User: The target is the nuclear-export cofactor Arc1-like N-terminal domain-containing protein from Pentatominae.

Target sequence: MGSIRLRETDEDIADLLSMQWMEYAHIYLINITPPYRSLILTELNEALSFQSYFGGNQITAADKAVFRALRHIMEQLTFQEKEKYLHLSRWCNTMQNELENSRMIQFSRSLLY

Starting nanobody, numbered sequentially along the chain: QVKLEESGGGLVQAGRSLRLSCAASEHNPETAAMGWFRQAPGKERESVAVILFLSGITSYADSVKGRFTISRDNAKKTLYLQMNSLKPEDTAVYYCAAKYIGESEYGSWGQGTQVTVSS

A model of the two together, with the target as the first chain:
């Protein structure tokens, strides 16, 4: 039953990564409370320092799930907080433009370039 | 700040394996992630692998995916990097580092351990 393993090719690795991040959103992002907010934002920002999207090099279901769950938190952040989470902020701006053609979340000009 | 000490480096033949260890001097509950970085002569330091402390999710540089595995043992306060199928291109000084909650940069760094892979 070797055909069941999802880590045999680049596509299988990307699918596993997307599954991990969708589980992350379900477990940690549904009900973020203030004590955990900084930890969660730090983790998300660090993950995106390695790759452009949570699913890898392109938008996947993982990115959509995380964006849906995180959107309101990002709207509440100050510009200073958004600059601190640089990778997350750039990803979030990309997601709102690509998925909703929206600018509900405001970013400083330095983060947009 | 937590003190980090790497070990397990050395000279190894291509195709072989090494396991690096990074001992932390104490538990720091403010740690959000730990990672391994490397710097080859004449090159910029690059990320190799990271483990996120809350979720346990790991990420790897494309050049090491499928060959390297990051892990940690909380009881021993030790971070590991298992390096399989080593290539000459993996030759570098390897550093472990810790990123703390709310910080944009890694705040603690080890002094590094040399890994040399001969063909």
């Amino acid at each position: 039953m070797g055909s069941i393993r999802l880590r045999e090719t680049d596509e299988d690795i990307a699918d596993l990564l997307s599954m991990q991040w969708m589980e992350y959103a379900h477990i940690y992002l549904i009900n973020i409370t203030p004590p955990y907010r900084s930890l969660i934002l730090t983790e998300l920002n660090e993950a995106l320092s390695f790759q452009s999207y949570f699913g890898g090099n392109q938008i996947t279901a993982a990115d959509k799930a995380v964006f849906r769950a995180l959107r309101h938190i990002m709207e509440q952040l100050t510009f200073q907080e958004k600059e601190k989470y640089l990778h997350l902020s750039r990803w979030c701006n990309t997601m709102q433009n690509e998925l909703e053609n929206s600018r509900m979340i405001q970013f400083s000009r330095s983060l947009l370039y | 700040q937590v003190k980090l000490e790497e070990s397990g480096g050395g000279l190894v033949q291509a195709g072989r394996s090494l396991r690096l260890s990074c001992a932390a001097s104490e538990h720091n509950p403010e740690t959000a992630a730990m990672g391994w970085f490397r710097q080859a002569p004449g090159k910029e330091r690059e990320s190799v692998a990271v483990i996120l402390f809350l979720s346990g999710i790991t990420s790897y540089a494309d050049s090491v995916k499928g060959r390297f595995t990051i892990s940690r043992d909380n009881a021993k306060k030790t971070l590991y990097l298992q390096m399989n199928s080593l290539k000459p291109e993996d030759t570098a000084v390897y550093y472990c580092a810790a990123k703390y909650i709310g910080e944009s940069e890694y705040g603690s760094w080890g002094q590094g351990t040399q890994v040399t892979v001969s063909s």

All structures and binding effects here are computed predictions, not experimental measurements. What do A33R and G102P do to the nanobody?

Advisor: They are predicted to weaken binding greatly compared with the starting design, which remains the reference. Binder Ala33 in CDR1 only grazes target Glu46, while the backbone of binder Gly102 in CDR3 hydrogen-bonds to target Thr42. The mutant has no reliable pose. Arginine may be too large for the space, or proline may distort the loop.

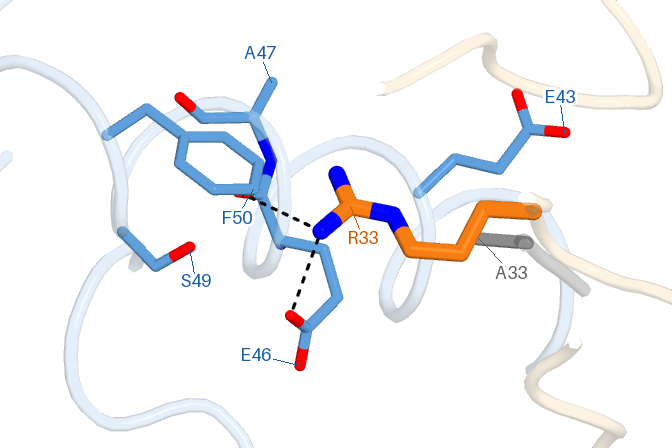
A33R near target Glu46 and Phe50, with the old side chain gray, the new one orange and target residues blue. Here and below, any dashes link polar atoms that lie close in one sampled model; a bond that most other predictions lack is treated as absent in the text.

User: What about A32L with L52F?

Advisor: Predicted binding is much weaker. In the reference, binder Ala32 rests against target Thr42, and binder Leu52 in CDR2 sits among target Trp21, Glu43 and Glu46. Both changes add bulk where the proteins already meet, so crowding is plausible, though the mutant cannot be placed with confidence.

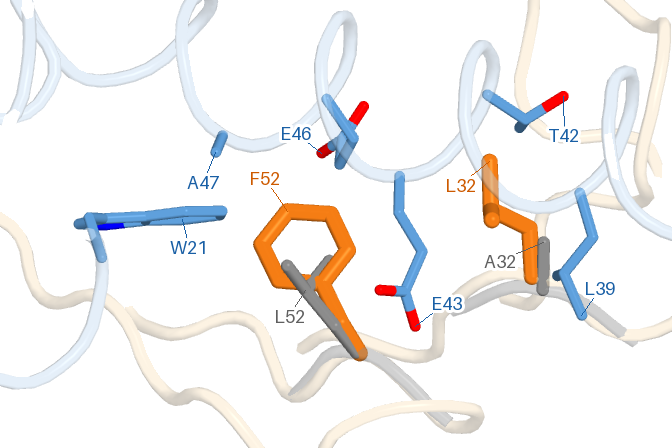
L52F and A32L, overlaid on the reference pose, near target Trp21, Thr42, Glu43 and Glu46.

User: How do L52Y and I101E fare?

Advisor: This pair is predicted to be very harmful, and no dependable pose emerges. Tyrosine brings a large ring to binder position 52, beside target Trp21. Glutamate puts a charge where binder Ile101 lies against target Ser38 and the nonpolar Leu39. Either could be responsible.

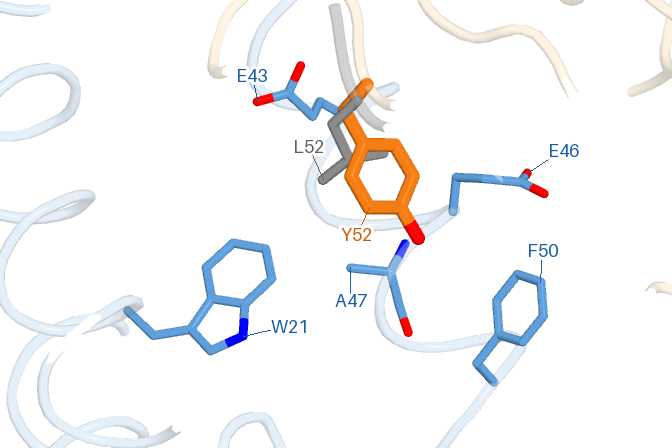
L52Y beside target Trp21, Glu43 and Glu46.

User: And S55A with I101A?

Advisor: These are predicted to strengthen binding, and the mutant becomes the reference. Binder Ala55 loses serine's side-chain hydrogen bond to target Glu43 but keeps the backbone bond and the contact with target Tyr24. Binder Ala101 still touches target Ser38 and Leu39.

Nearby, binder Gly102 gains a backbone hydrogen bond to target Ser38 and binder Leu52 reaches target Ala47, while binder Val50 and Ile57 lose touch with target Glu46 and Tyr24, respectively. Smaller side chains may let the loops settle better, but neither change can be credited alone.

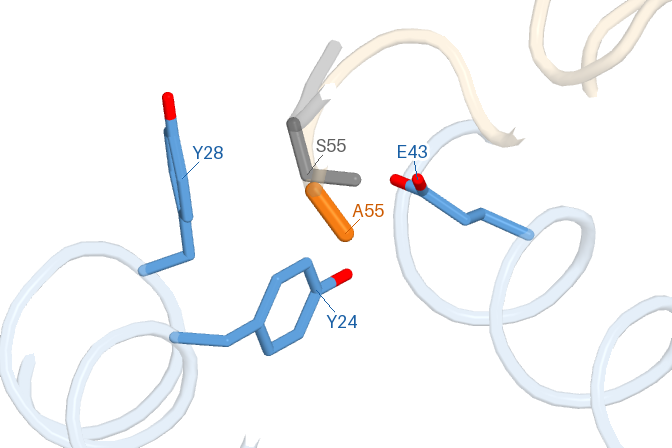
S55A beside target Tyr24, Tyr28 and Glu43.

User: What happens with V50S and A55S?

Advisor: Predicted binding is stronger, so the reference now carries V50S and I101A, with serine back at position 55. Binder Val50 in CDR2 touches target Phe50. Serine keeps that contact and also meets target Glu46, forming a hydrogen bond. A hydroxyl suits a carboxylate, which may explain the gain.

The restored binder Ser55 touches target Tyr24 but has no hydrogen bond to target Glu43. The recently gained contacts with target Ala47 and Ser38 disappear, as does the packing of binder Lys99 against target Glu46.

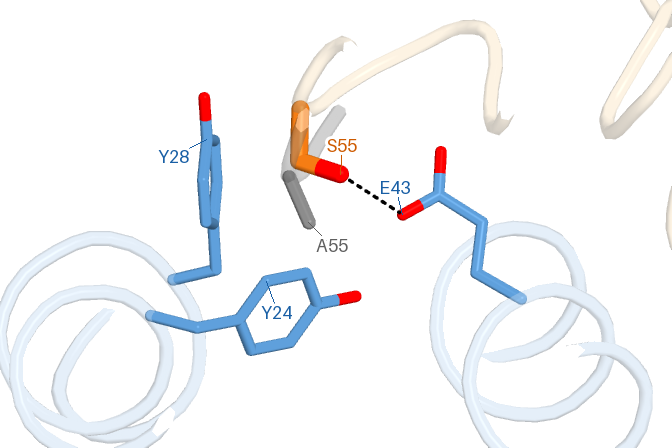
A55S with target Tyr24, Tyr28 and Glu43.

User: What is the effect of S55P and Y106I?

Advisor: They are predicted to weaken binding sharply. Binder Tyr106 in CDR3 lies against target Glu46 and hydrogen-bonds to it, a bond that isoleucine's side chain cannot supply. Proline could also strain CDR2 where binder Ser55 meets target Tyr24. Without a trustworthy pose, both explanations remain inferences.

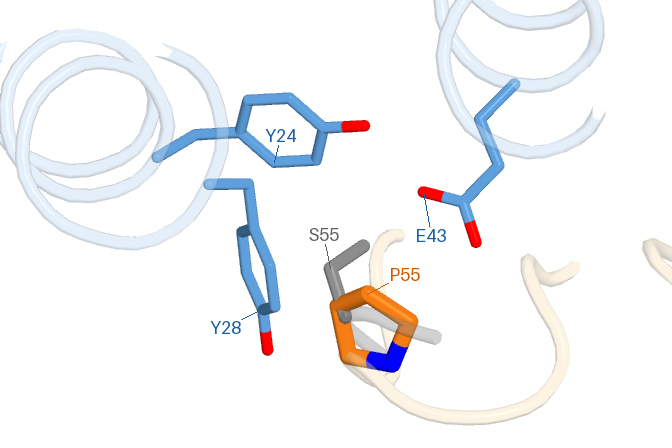
S55P, overlaid on the reference pose, near target Tyr24, Tyr28 and Glu43.

User: How about L54I and I57L?

Advisor: Together they are predicted to be very harmful. Binder position 54 keeps its contacts with target Tyr28 and Leu39 and adds packing against Ile40 and Glu43, but loses its backbone hydrogen bond to Tyr28. Binder Ile57 spans target Gln20, Trp21 and Tyr24, whereas leucine reaches only Trp21.

Binder Ser50 also loses its hydrogen bond to target Glu46, although binder Gly102 gains one to target Ser38. Since leucine and isoleucine are isomers, the position of the branch seems to matter.

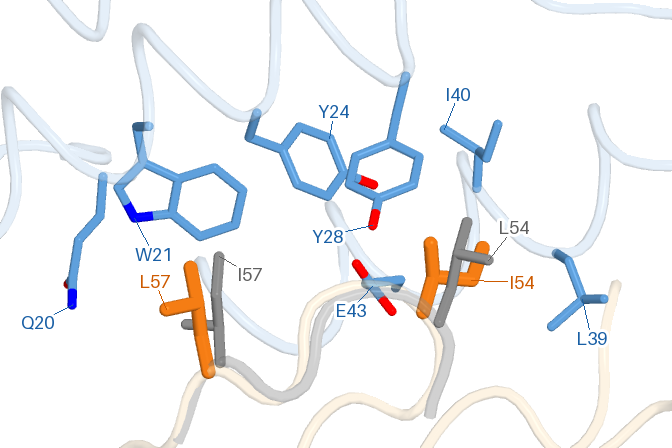
L54I and I57L among target Gln20, Trp21, Tyr24, Tyr28, Leu39 and Glu43.

User: What do F53Y and L54R do?

Advisor: They are predicted to be harmless but bring no clear gain, so the reference stays. Binder Phe53 has a backbone hydrogen bond to target Glu43, which tyrosine only brushes. Binder Arg54 also loses its backbone bond to that glutamate, but retains leucine's contacts with target Tyr28 and Leu39 and adds Tyr36. Binder Ala101 parts from target Ser38. Arginine's long carbon chain may stand in for leucine, with its extra reach offsetting the losses.

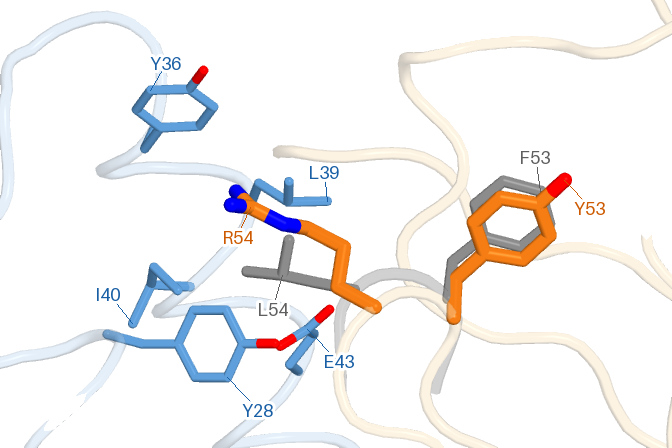
L54R and F53Y near target Tyr28, Tyr36, Leu39 and Glu43.

User: And L54Y with S59T?

Advisor: Predicted binding is far weaker, with no reliable placement of the mutant. Binder Leu54 fits against target Tyr28 and Leu39, and binder Ser59 against target Phe50. A rigid tyrosine ring may fit poorly where flexible arginine is tolerated, or threonine's added methyl may crowd the target's phenylalanine.

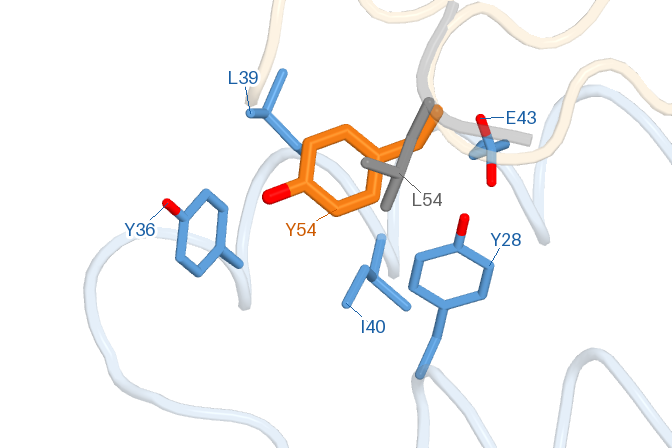
L54Y beside target Tyr28, Tyr36 and Leu39.

User: What comes of S55N and I57Y?

Advisor: The pair is predicted to weaken binding greatly. Binder Asn55 touches target Tyr24 as serine does, while binder Tyr57 keeps target Gln20 and Trp21 but loses Tyr24. Binder Leu54 gains packing against target Glu43, yet binder Ser50 loses its hydrogen bond to target Glu46. The larger residues may shift CDR2 enough to disturb that bond.

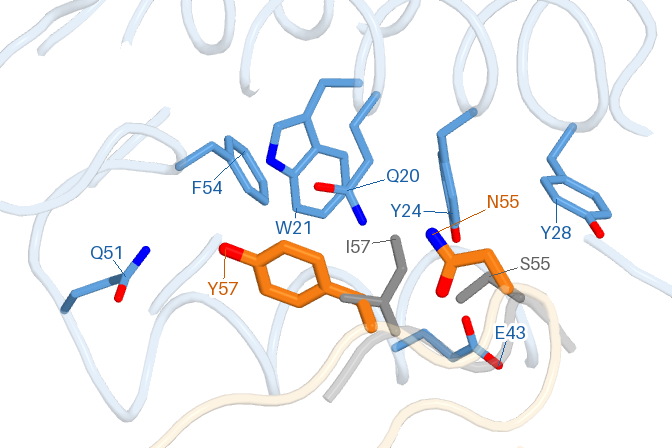
I57Y and S55N near target Gln20, Trp21 and Tyr24.

User: How does the mutant with L52F and S55G compare?

Advisor: Its predicted binding is much weaker, and its pose is uncertain. Glycine removes the binder side chain next to target Tyr24 and may loosen the loop. Phenylalanine replaces the leucine lying among target Trp21, Glu43 and Glu46. Each mutant so far with a ring at binder position 52 fares badly, suggesting limited room, although each carries a second change.

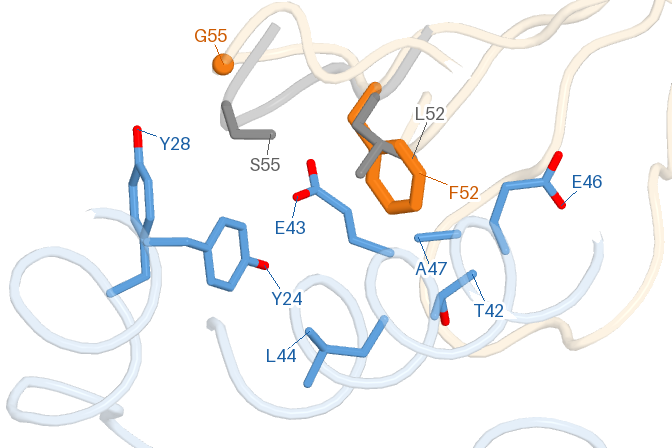
L52F and S55G, overlaid on the reference pose, near target Tyr24, Glu43 and Glu46.

User: What about S50D with I57L?

Advisor: These changes are predicted to be very harmful. Binder Asp50 still touches target Phe50, but replaces serine's hydrogen bond with a negative charge close to target Glu46, probably causing repulsion. Binder Leu57 again keeps only target Trp21. New contacts from binder Leu54 to target Ile40, and from the backbone of binder Ser55 to target Glu43, apparently do not compensate.

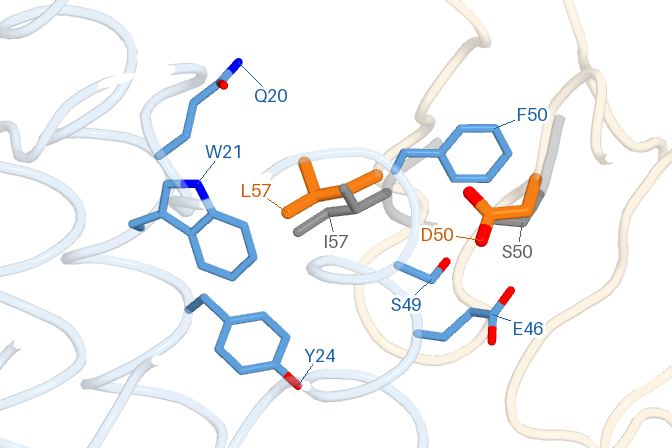
S50D and I57L with target Trp21, Tyr24, Glu46 and Phe50.

User: And S55Q with G102E?

Advisor: Predicted binding is weaker. Binder Gln55 adds target Tyr28 to its contact with Tyr24, and binder Leu54 gains packing against target Tyr24 and Glu43. Binder Glu102 touches target Ser38 and keeps glycine's backbone hydrogen bond to target Thr42, but loses the one the reference makes to target Lys84. That loss, or the cost of replacing a flexible glycine, may outweigh the added packing.

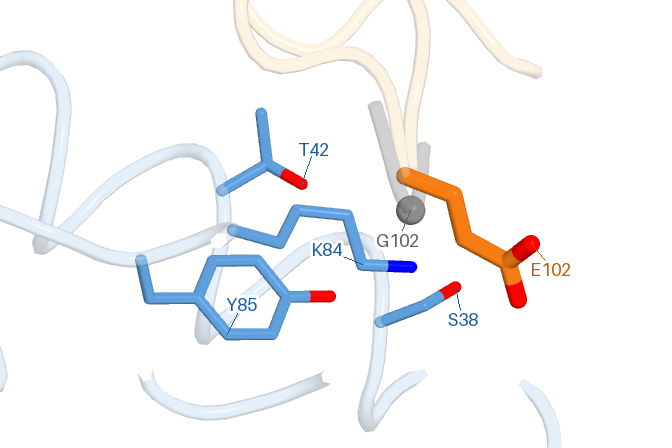
G102E near target Ser38, Thr42 and Lys84.

User: What do L52I and F53K do?

Advisor: They are predicted to be helpful, and both enter the reference. Binder Ile52 keeps target Trp21 and Glu43 and trades Glu46 for Tyr24. Binder Lys53 preserves the backbone hydrogen bond to target Glu43, against which binder Leu54 now also rests, while binder Ala101 loses target Ser38.

Isoleucine's shape may suit the aromatic patch. Lysine may suit the acidic surroundings, though no salt bridge from it is modelled. Their contributions cannot be separated.

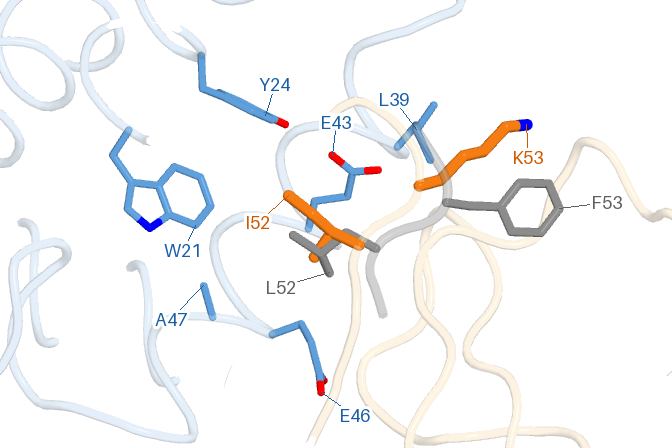
L52I and F53K among target Trp21, Tyr24, Glu43 and Glu46.

User: How do L54Q and G102R fare?

Advisor: They are predicted to weaken binding greatly. Binder Gln54 keeps leucine's contacts except for target Tyr24. Binder Arg102 retains the backbone hydrogen bonds to target Thr42 and Lys84 and adds contact with Ser38, and binder Lys53 reaches target Leu39. These modest differences do not explain so large a drop.

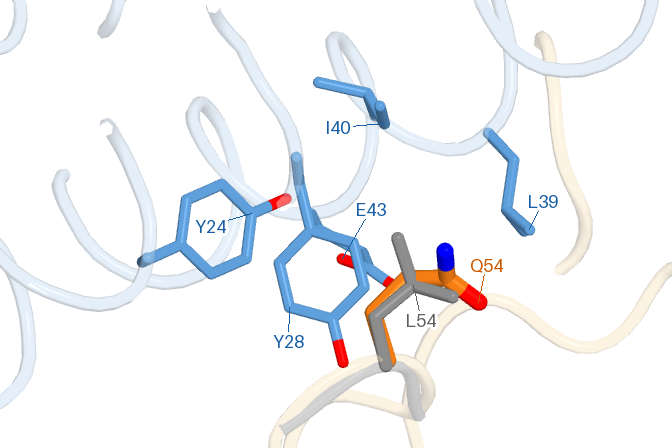
L54Q beside target Tyr24, Tyr28, Leu39 and Glu43.

User: What happens with A32W and K53Y?

Advisor: Predicted binding is far weaker, and no convincing pose is found. Tryptophan may overfill the space where binder Ala32 meets target Thr42, consistent with the earlier leucine mutant. Tyrosine removes the charge of binder Lys53 and might disturb its backbone bond to target Glu43.

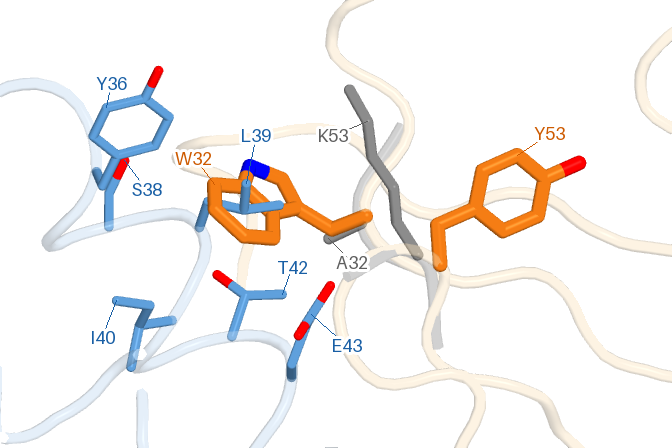
A32W and K53Y, overlaid on the reference pose, near target Leu39, Thr42 and Glu43.

User: Which design is best overall?

Advisor: It is the reference carrying V50S, L52I, F53K and I101A. Its predicted binding is much stronger than that of the starting design, and its interface is modelled with confidence.

Its sequence is: QVKLEESGGGLVQAGRSLRLSCAASEHNPETAAMGWFRQAPGKERESVASIIKLSGITSYADSVKGRFTISRDNAKKTLYLQMNSLKPEDTAVYYCAAKYAGESEYGSWGQGTQVTVSS

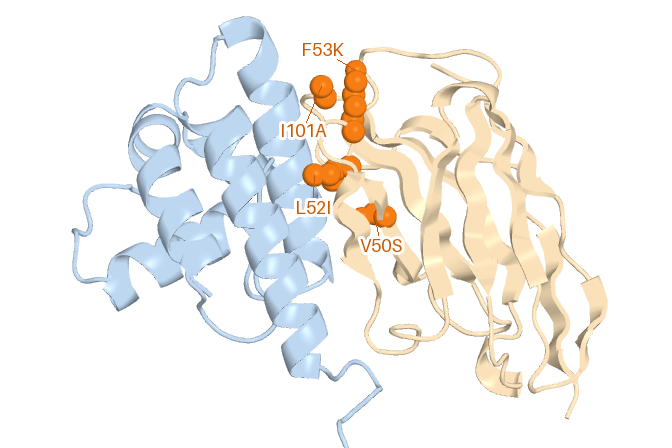
The whole final complex, with the target pale blue, the binder pale orange and side chains that differ from the start as orange spheres.

User: What does this target want from a binder?

Advisor: The predictions favor polar partners for the target's helical glutamates, flanked by closely fitted nonpolar packing. Target Glu46 takes hydrogen bonds from binder Ser50 and Tyr106 and a salt bridge from binder Lys99. Target Glu43 bonds to the backbone of binder Lys53 and Leu54.

Binder Ile52, Leu54 and Ile57 provide aliphatic cover for target Trp21, Tyr24, Tyr28 and Leu39, although arginine appears tolerable at binder position 54. Elsewhere, small residues are favored: binder Ala32 against target Thr42, binder Ser55 against target Tyr24, binder Ala101 against target Leu39, and binder Gly102 bonding to target Thr42 and Lys84. Binder Ser47 and Ser59 sit against target Phe50.

Because the changes come in pairs, blame for any single one is tentative. In the binder, the predictions disfavor aromatic rings at 52, 54 and 57, leucine at 57, isoleucine or glutamine at 54, bulk at 32 and 33, and proline in the contacting loops. They also argue against replacing binder Gly102 or Tyr106, or placing a negative charge beside target Glu46.